Substitutions in a minibinder directed at a RelA/SpoT domain protein

The target was a RelA/SpoT domain protein from Coriobacteriales. Its site combined several strands and neighbouring helices, with hydrophobic patches set among charged residues.

Target sequence: MTECQTNDIRRMPGTASHAVPGIAPEVTPGPVPGAAPSPEAYYGERYATLLAARQQMDDLIEEFSRSRSDSDDLKPVVYHTSRVKSPASLMEKIARKGSCGTTFDDALSVGINDIVGLRVNCAFVDDVYATAAWVRSRDEVEVLNEKDYIAHPKPNGYRSLHLIVRLHRGAAALLPAVEIQLRTIATDFWATLEHKIKYKKTIENPELMQAELKRCADEIAAVDLSMQAIRNVIRDAG

Starting binder, a 77-residue helical minibinder: MEEKAREYAAFLKRFIERNGSGASKNLIRNFIAWFKNLADRYLNSDDLEEFYAAGEDGEFLRADFEFFRHLFEFLEQ

In silico complex, binder last:
């Protein structure tokens, strides 16, 4: 079986970039994201099942939203996004997990749980937890893992609630897991900014920038809690 | 995404009106101004398509940028 070695990475032909300096004739450049196959070609016959699993998970989140439509002037879920992980992203993640392989089966063997992934953006912090409790309450859903980065933020200030779930029926039952990340609108915005800022890679003082991003994350969280407290007062008065 | 952003913007405006104390209104307005400032500075660039393609979160980022672009447009109205 494949024990990932650095020399195995050099066997990927068919790059989108054709400028490959100093490479032996049989060595191909490492995977280039722009050269990755289409999802249809990469996933093959599995792709229809993955799309159906994605739709099943979308329907689950939408069911929660409908179940709350009679109570407030704003639904707890503002929007959600789902996707089947692109081949390029999946191959990059397999490599980060230490495998030389590039296939769907290689992803499963290294424990990748977000081939189907959802991002749920809620209006308030309590709505994040209400959505998670709804998901956990479903008899078809088994929560395999929960990481509460809202209560215990990452060192950079990242805040989100992560669920790894297994579905026991429907198309999603053919996957070992689906990942659901739940955030407020504000914490999702911060994560988007943090990601865009780090993408630039021209930051002159990265320690100072990281400290500023952390401070912003903490301020956003404080605003979210203040908005939640105001909502609670309004609901108690009504 | 446009409709979702419109609904959320309308909610924020009502939420501010209902809590019209000077302190809470200023907190929420400063939060919105802070969002807009950061979006103008970091999310408005001509390298967005390359950025989406390069990141592991690119599939989600496009949806988020569409939502936030509409959100700030509606909040300025």

All structures and outcomes described here were predicted by modelling, and none was checked by experiment. Each candidate carried substitutions in the binder and was compared with the incumbent, the best design up to that point. Substitutions were carried forward only where stated.

R14Y+W34I was predicted to be harmless. Position 14 made no stable target contact with either side chain. Trp34 in helix 2 had rested against target Phe189, Cys216 and Ile220, and isoleucine gave up those contacts, suggesting that they were dispensable.

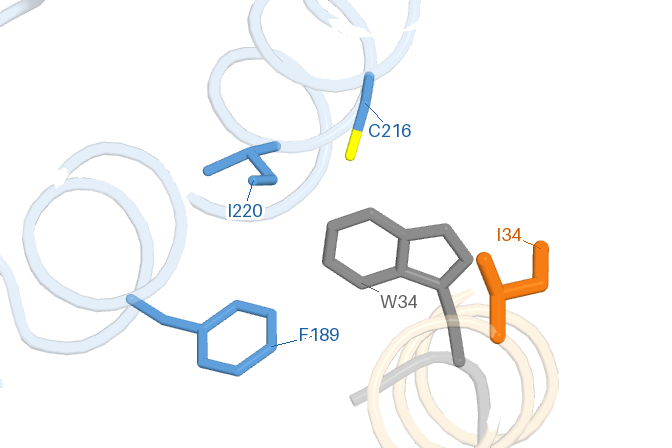
W34I beside target Phe189, Cys216 and Ile220, with the old side chain gray, the new one orange and target residues blue. Here and below, any dashes link polar atoms that lie close in one sampled model; the discussion ignores those that don't recur across predictions.

F15W+F67I ranked far lower. Phe15 had covered target Phe124, Met227, Ile230 and Ile234, while Phe67 lay against target Val78, Tyr79 and Ile185. The candidate could not be placed reliably, so crowding by tryptophan and loss of the ring at 67 both remained possible causes.

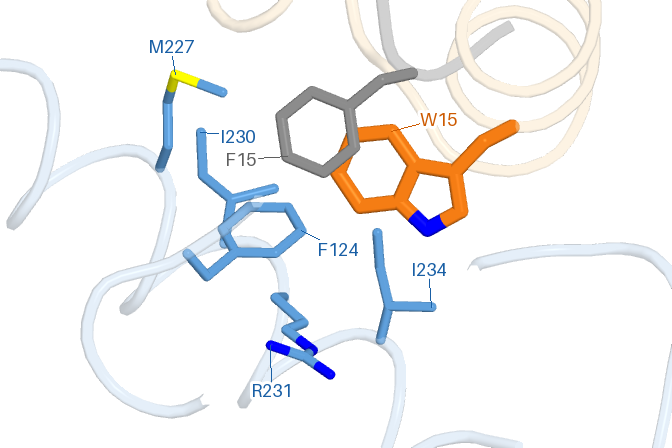
F15W with target Phe124, Met227, Ile230 and Ile234.

E50R left the ranking essentially unchanged. Both side chains only grazed target Tyr199, which may explain why reversing the charge mattered little.

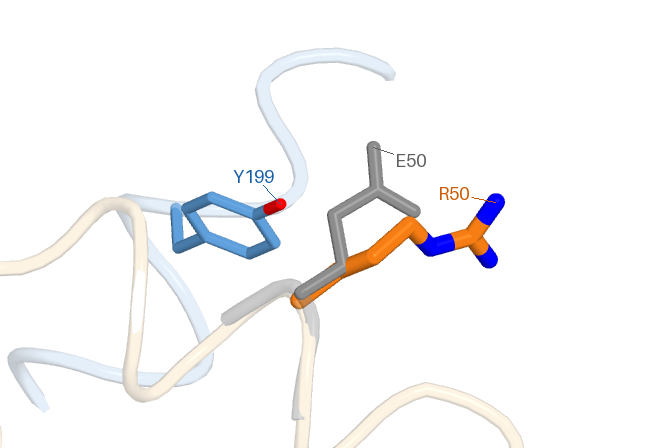
E50R beside target Tyr199.

F15L matched the incumbent in silico. Of the ring's target partners, leucine kept only Ile230, while binder Phe11 gained contact with target Arg231. A smaller hydrophobic residue apparently sufficed here.

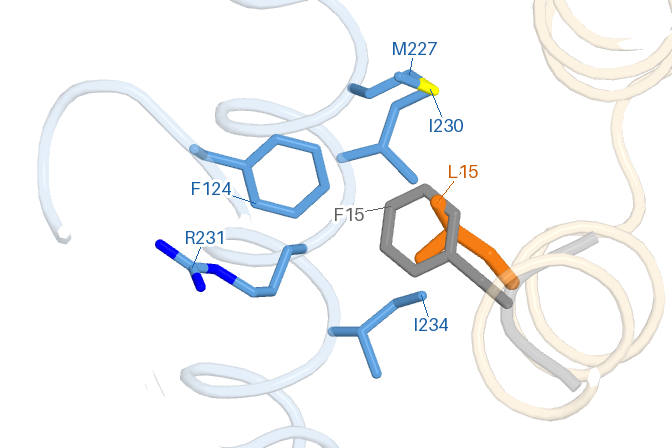
F15L with target Phe124, Met227, Ile230 and Arg231.

A39I+F67V was predicted to impair binding severely. The binder shifted, residue 39 moved from target Phe189 to Leu193, and Val67 held none of the ring's contacts with target Val78, Tyr79 and Ile185. Binder Leu38 and Tyr42 also left target Leu193. Either added bulk at 39 or lost bulk at 67 could have caused the movement.

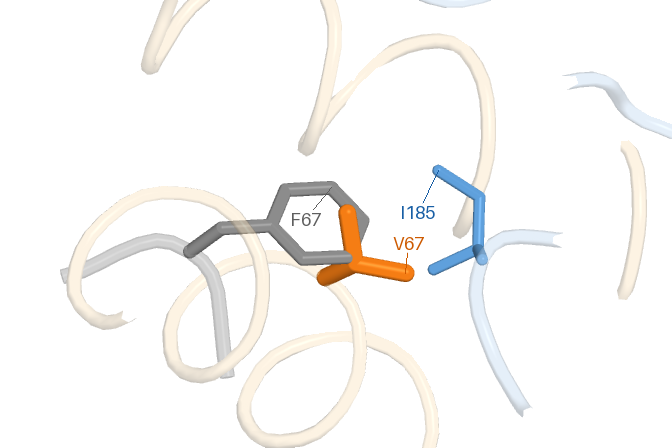
F67V near target Ile185, with the old binder laid onto the new pose.

A63T was predicted to be neutral. Threonine sat against target Thr81 as alanine had, so its larger side chain seemed to fit without adding a useful interaction.

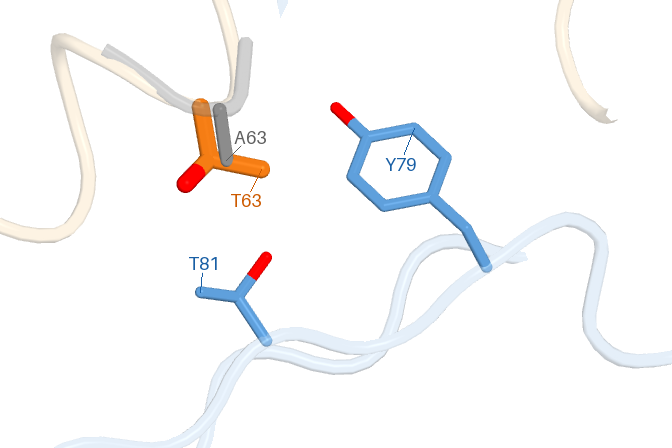
A63T with target Tyr79 and Thr81.

L61T+D64Y was a much poorer predicted binder. Leu61 had contacted target Thr192 and His195, and Asp64 had formed a hydrogen bond to target Tyr79 and a salt bridge to target Arg119. No dependable pose emerged, although neutral tyrosine could not have preserved that salt bridge.

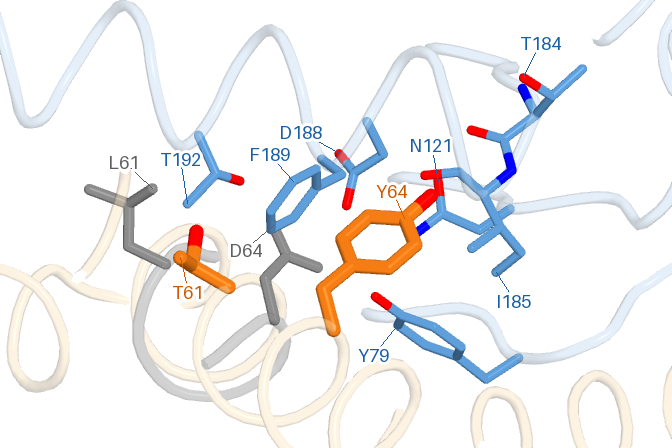
L61T+D64Y laid onto the earlier pose, with target Tyr79, Asp188 and Thr192.

Y8N+D57L underperformed by a wide margin in silico. Tyr8 had nestled against target Leu74, Val78, Ala123 and Ile185, and Asp57 against target His195. Small, polar asparagine would probably cover that hydrophobic patch poorly, but the candidate's placement was uncertain and the two effects could not be separated.

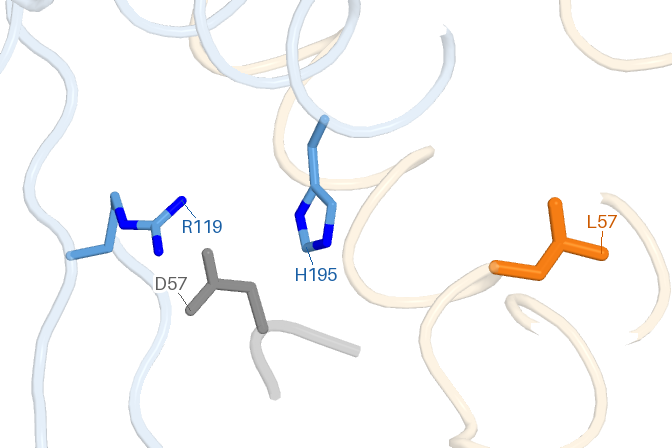
D57L laid onto the earlier pose, with target Arg119 and His195.

L43M+F68K ranked lower. Met43 kept target Leu193 and Lys196 but lost Phe189. Lys68 stayed against target Phe189 and traded contact with Ile185 for a salt bridge to Asp188. The new charge pair may not have repaid the lost hydrophobic packing.

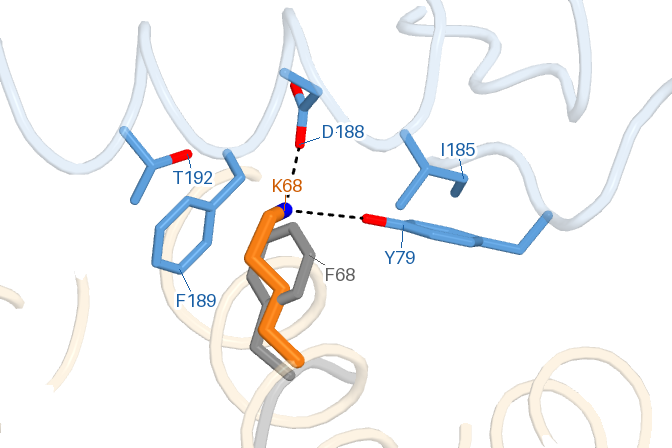
F68K with target Ile185, Asp188 and Phe189.

D57Y+F67M was predicted to be harmful. Residue 57 still met target His195, but Met67 retained only target Tyr79, and binder Phe68 lost target Ile185. Thinner coverage of target Val78 and Ile185 was a plausible cause, though a cost from Tyr57 could not be excluded.

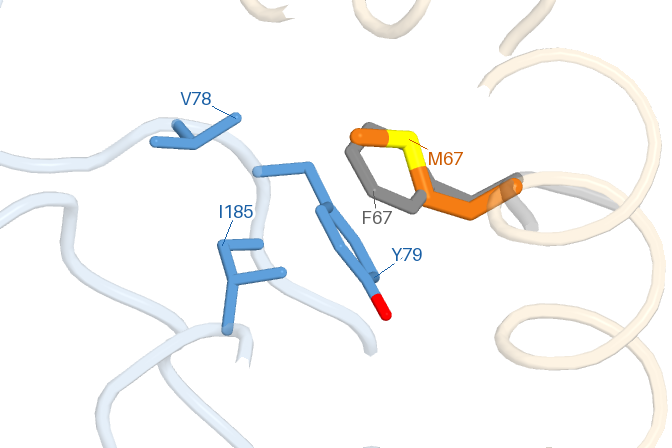
F67M with target Val78, Tyr79 and Ile185.

N19A ranked higher and became the incumbent. In the loop after helix 1, alanine only brushed target Ile230 and Ile234, where asparagine had packed. Binder Arg18, Ser24 and Leu27 now reached target Ile234, Ile230 and Ser226, respectively, although some contacts elsewhere lapsed. Removing a polar amide from this hydrophobic surface may have let its neighbours settle closer.

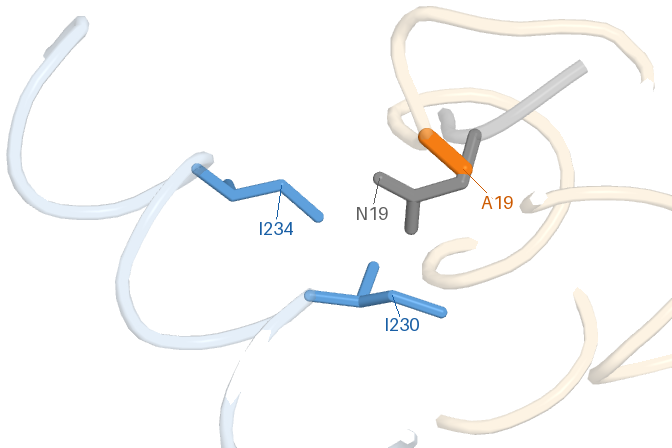
N19A beside target Ile230 and Ile234.

G55S was predicted to improve binding and was retained. This loop residue merely exchanged a glancing contact with target His195 for one with Ser89. Elsewhere, binder Arg18 gained a salt bridge to target Asp73 and binder Glu50 a hydrogen bond to target Tyr199, while binder Leu43 lost packing. Serine may have acted indirectly by making the loop less flexible.

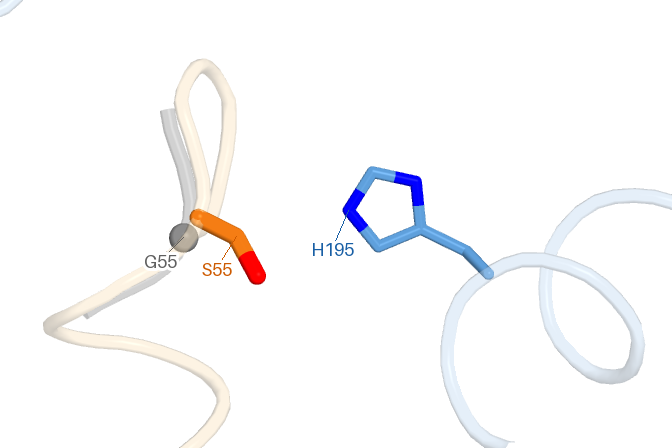
G55S near target His195.

S55H+D64Y was a poorer predicted binder than the new incumbent. His55 gained a hydrogen bond to target His195. Tyr64 lost aspartate's hydrogen bond to target Tyr79, instead bonding to the target backbone at Ile185 and Phe189 and lying against Asp188, Phe189 and Thr192. Its presence here and in the earlier unfavorable pair cast suspicion on D64Y without isolating it.

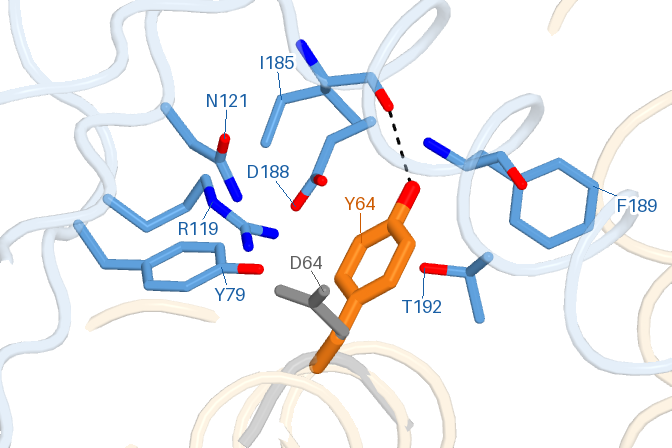
D64Y with target Tyr79, Ile185, Asp188, Phe189 and Thr192.

A39F+F65I outperformed the incumbent in silico, and both substitutions were kept. Phe39 packed against target Phe189, which alanine had scarcely reached, while Ile65 preserved the contact with target Thr192. Binder Leu43 also regained target Phe189. Fuller burial of that ring was a likely benefit, but neither substitution was assessed alone.

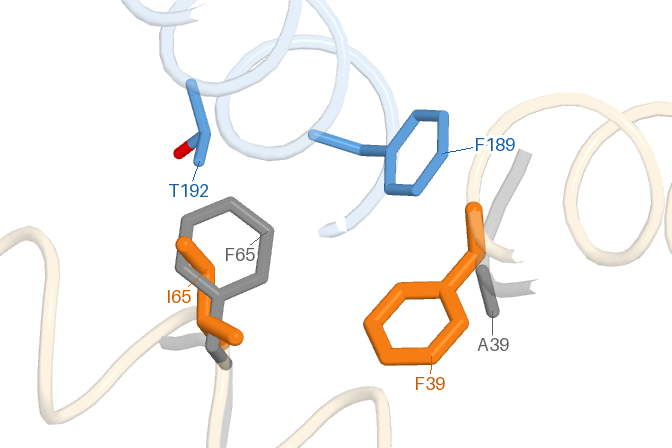
A39F+F65I with target Phe189 and Thr192.

Y8M ranked about level with the incumbent. Methionine held target Leu74 and Val78 but lost Ile185, suggesting that partial hydrophobic coverage was enough.

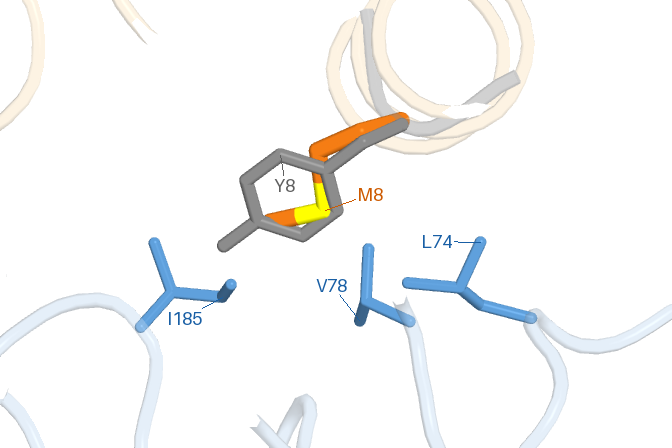
Y8M with target Leu74, Val78 and Ile185.

F60Q+L61H had little effect on predicted binding. Phe60 had spanned target residues Thr81 to Arg83 and Gly117 to Arg119, whereas glutamine contacted Arg83 and hydrogen-bonded to Thr81. His61 kept target His195 but lost Thr192. New polar contacts, including a salt bridge from binder Asp57 to target Arg119, may have compensated.

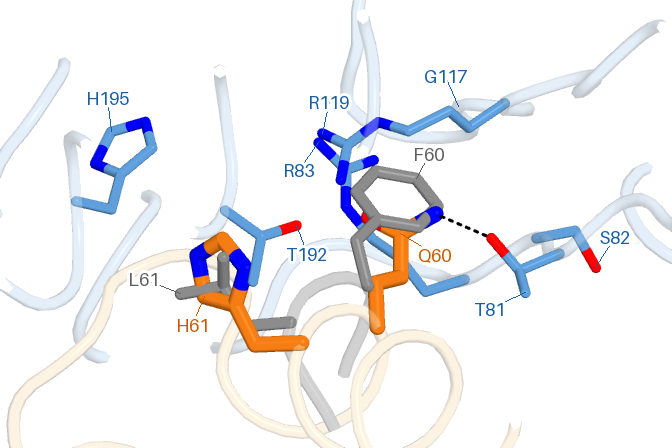
F60Q+L61H with target Thr81, Arg83, Arg119, Thr192 and His195.

F51M+F67Y was predicted to be harmless. Met51 preserved the contacts with target His195, Lys196 and Tyr199, and Tyr67 those with target Val78, Tyr79 and Ile185. Unlike the earlier replacements at 67, tyrosine kept an aromatic ring, consistent with a preference for a broad, flat side chain there.

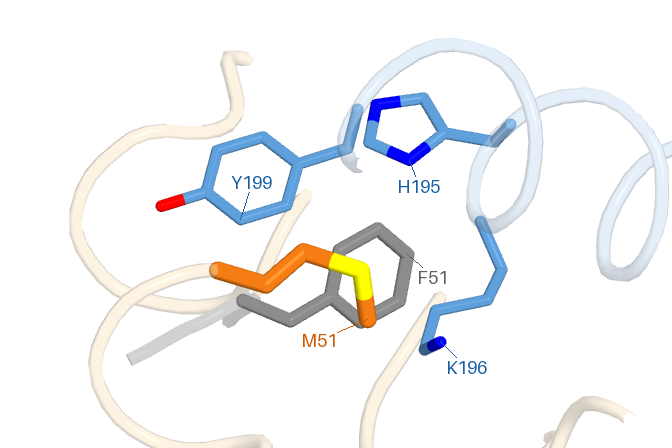
F51M with target His195, Lys196 and Tyr199.

D47E+F60L ranked about the same as the incumbent. Glu47 lost the salt bridge to target Lys196, while Leu60 kept target Thr81, Ser82, Arg83 and Arg119 but not Gly117 or Leu118. The losses were either unimportant or offset, perhaps by a new hydrogen bond from binder Ser55 to target His195.

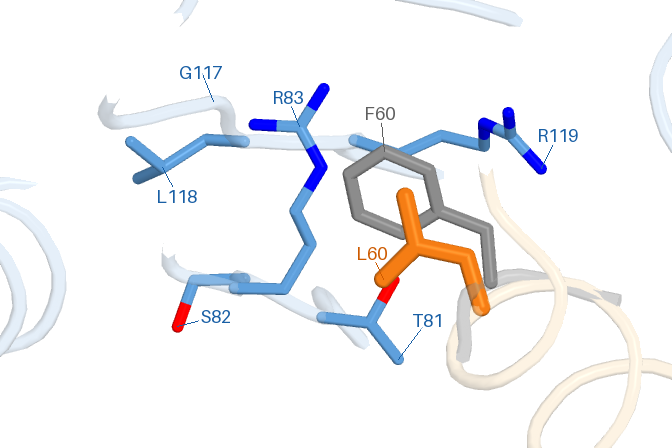
F60L with target Thr81, Ser82, Arg83 and Arg119.

The best design overall carried N19A+A39F+G55S+F65I. It ranked far higher than the start, and its interface was predicted with confidence.

Final sequence: MEEKAREYAAFLKRFIERAGSGASKNLIRNFIAWFKNLFDRYLNSDDLEEFYAASEDGEFLRADIEFFRHLFEFLEQ

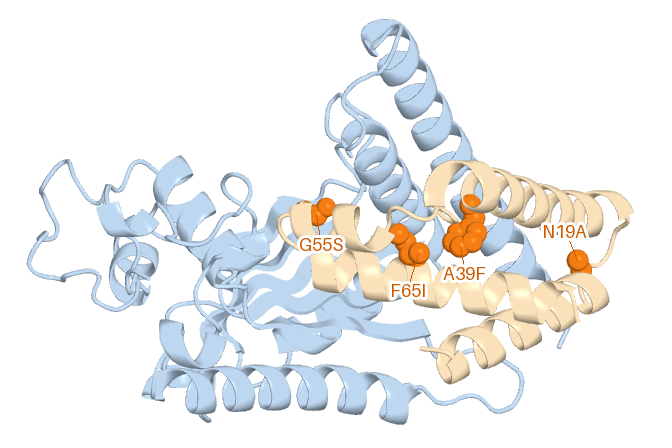
The final complex, with the target pale blue, the binder pale orange and side chains that differ from the start as orange spheres.

Taken together, the predictions favored hydrophobic coverage of target Phe189 and of the patch formed by target Val78, Tyr79 and Ile185. Binder Phe35, Leu38, Phe39, Leu43 and Phe68 surrounded the former, with Ile65 nearby on target Thr192. The latter appeared best served by phenylalanine or tyrosine at binder position 67. Aspartate seemed to suit position 64, facing target Tyr79, Arg119 and Asn121, despite the like charge of target Asp188. In the binder's loops, alanine was preferred to asparagine at 19, and serine to glycine at 55.

The predictions tolerated smaller hydrophobic residues at binder positions 8, 15, 34, 51 and 60, so extensive contact did not by itself make a ring necessary. They disfavored candidates with an aliphatic residue at 67, tyrosine at 64, lysine at 68 or asparagine at 8, although each of these was seen only alongside a second substitution that may have shared or caused the loss.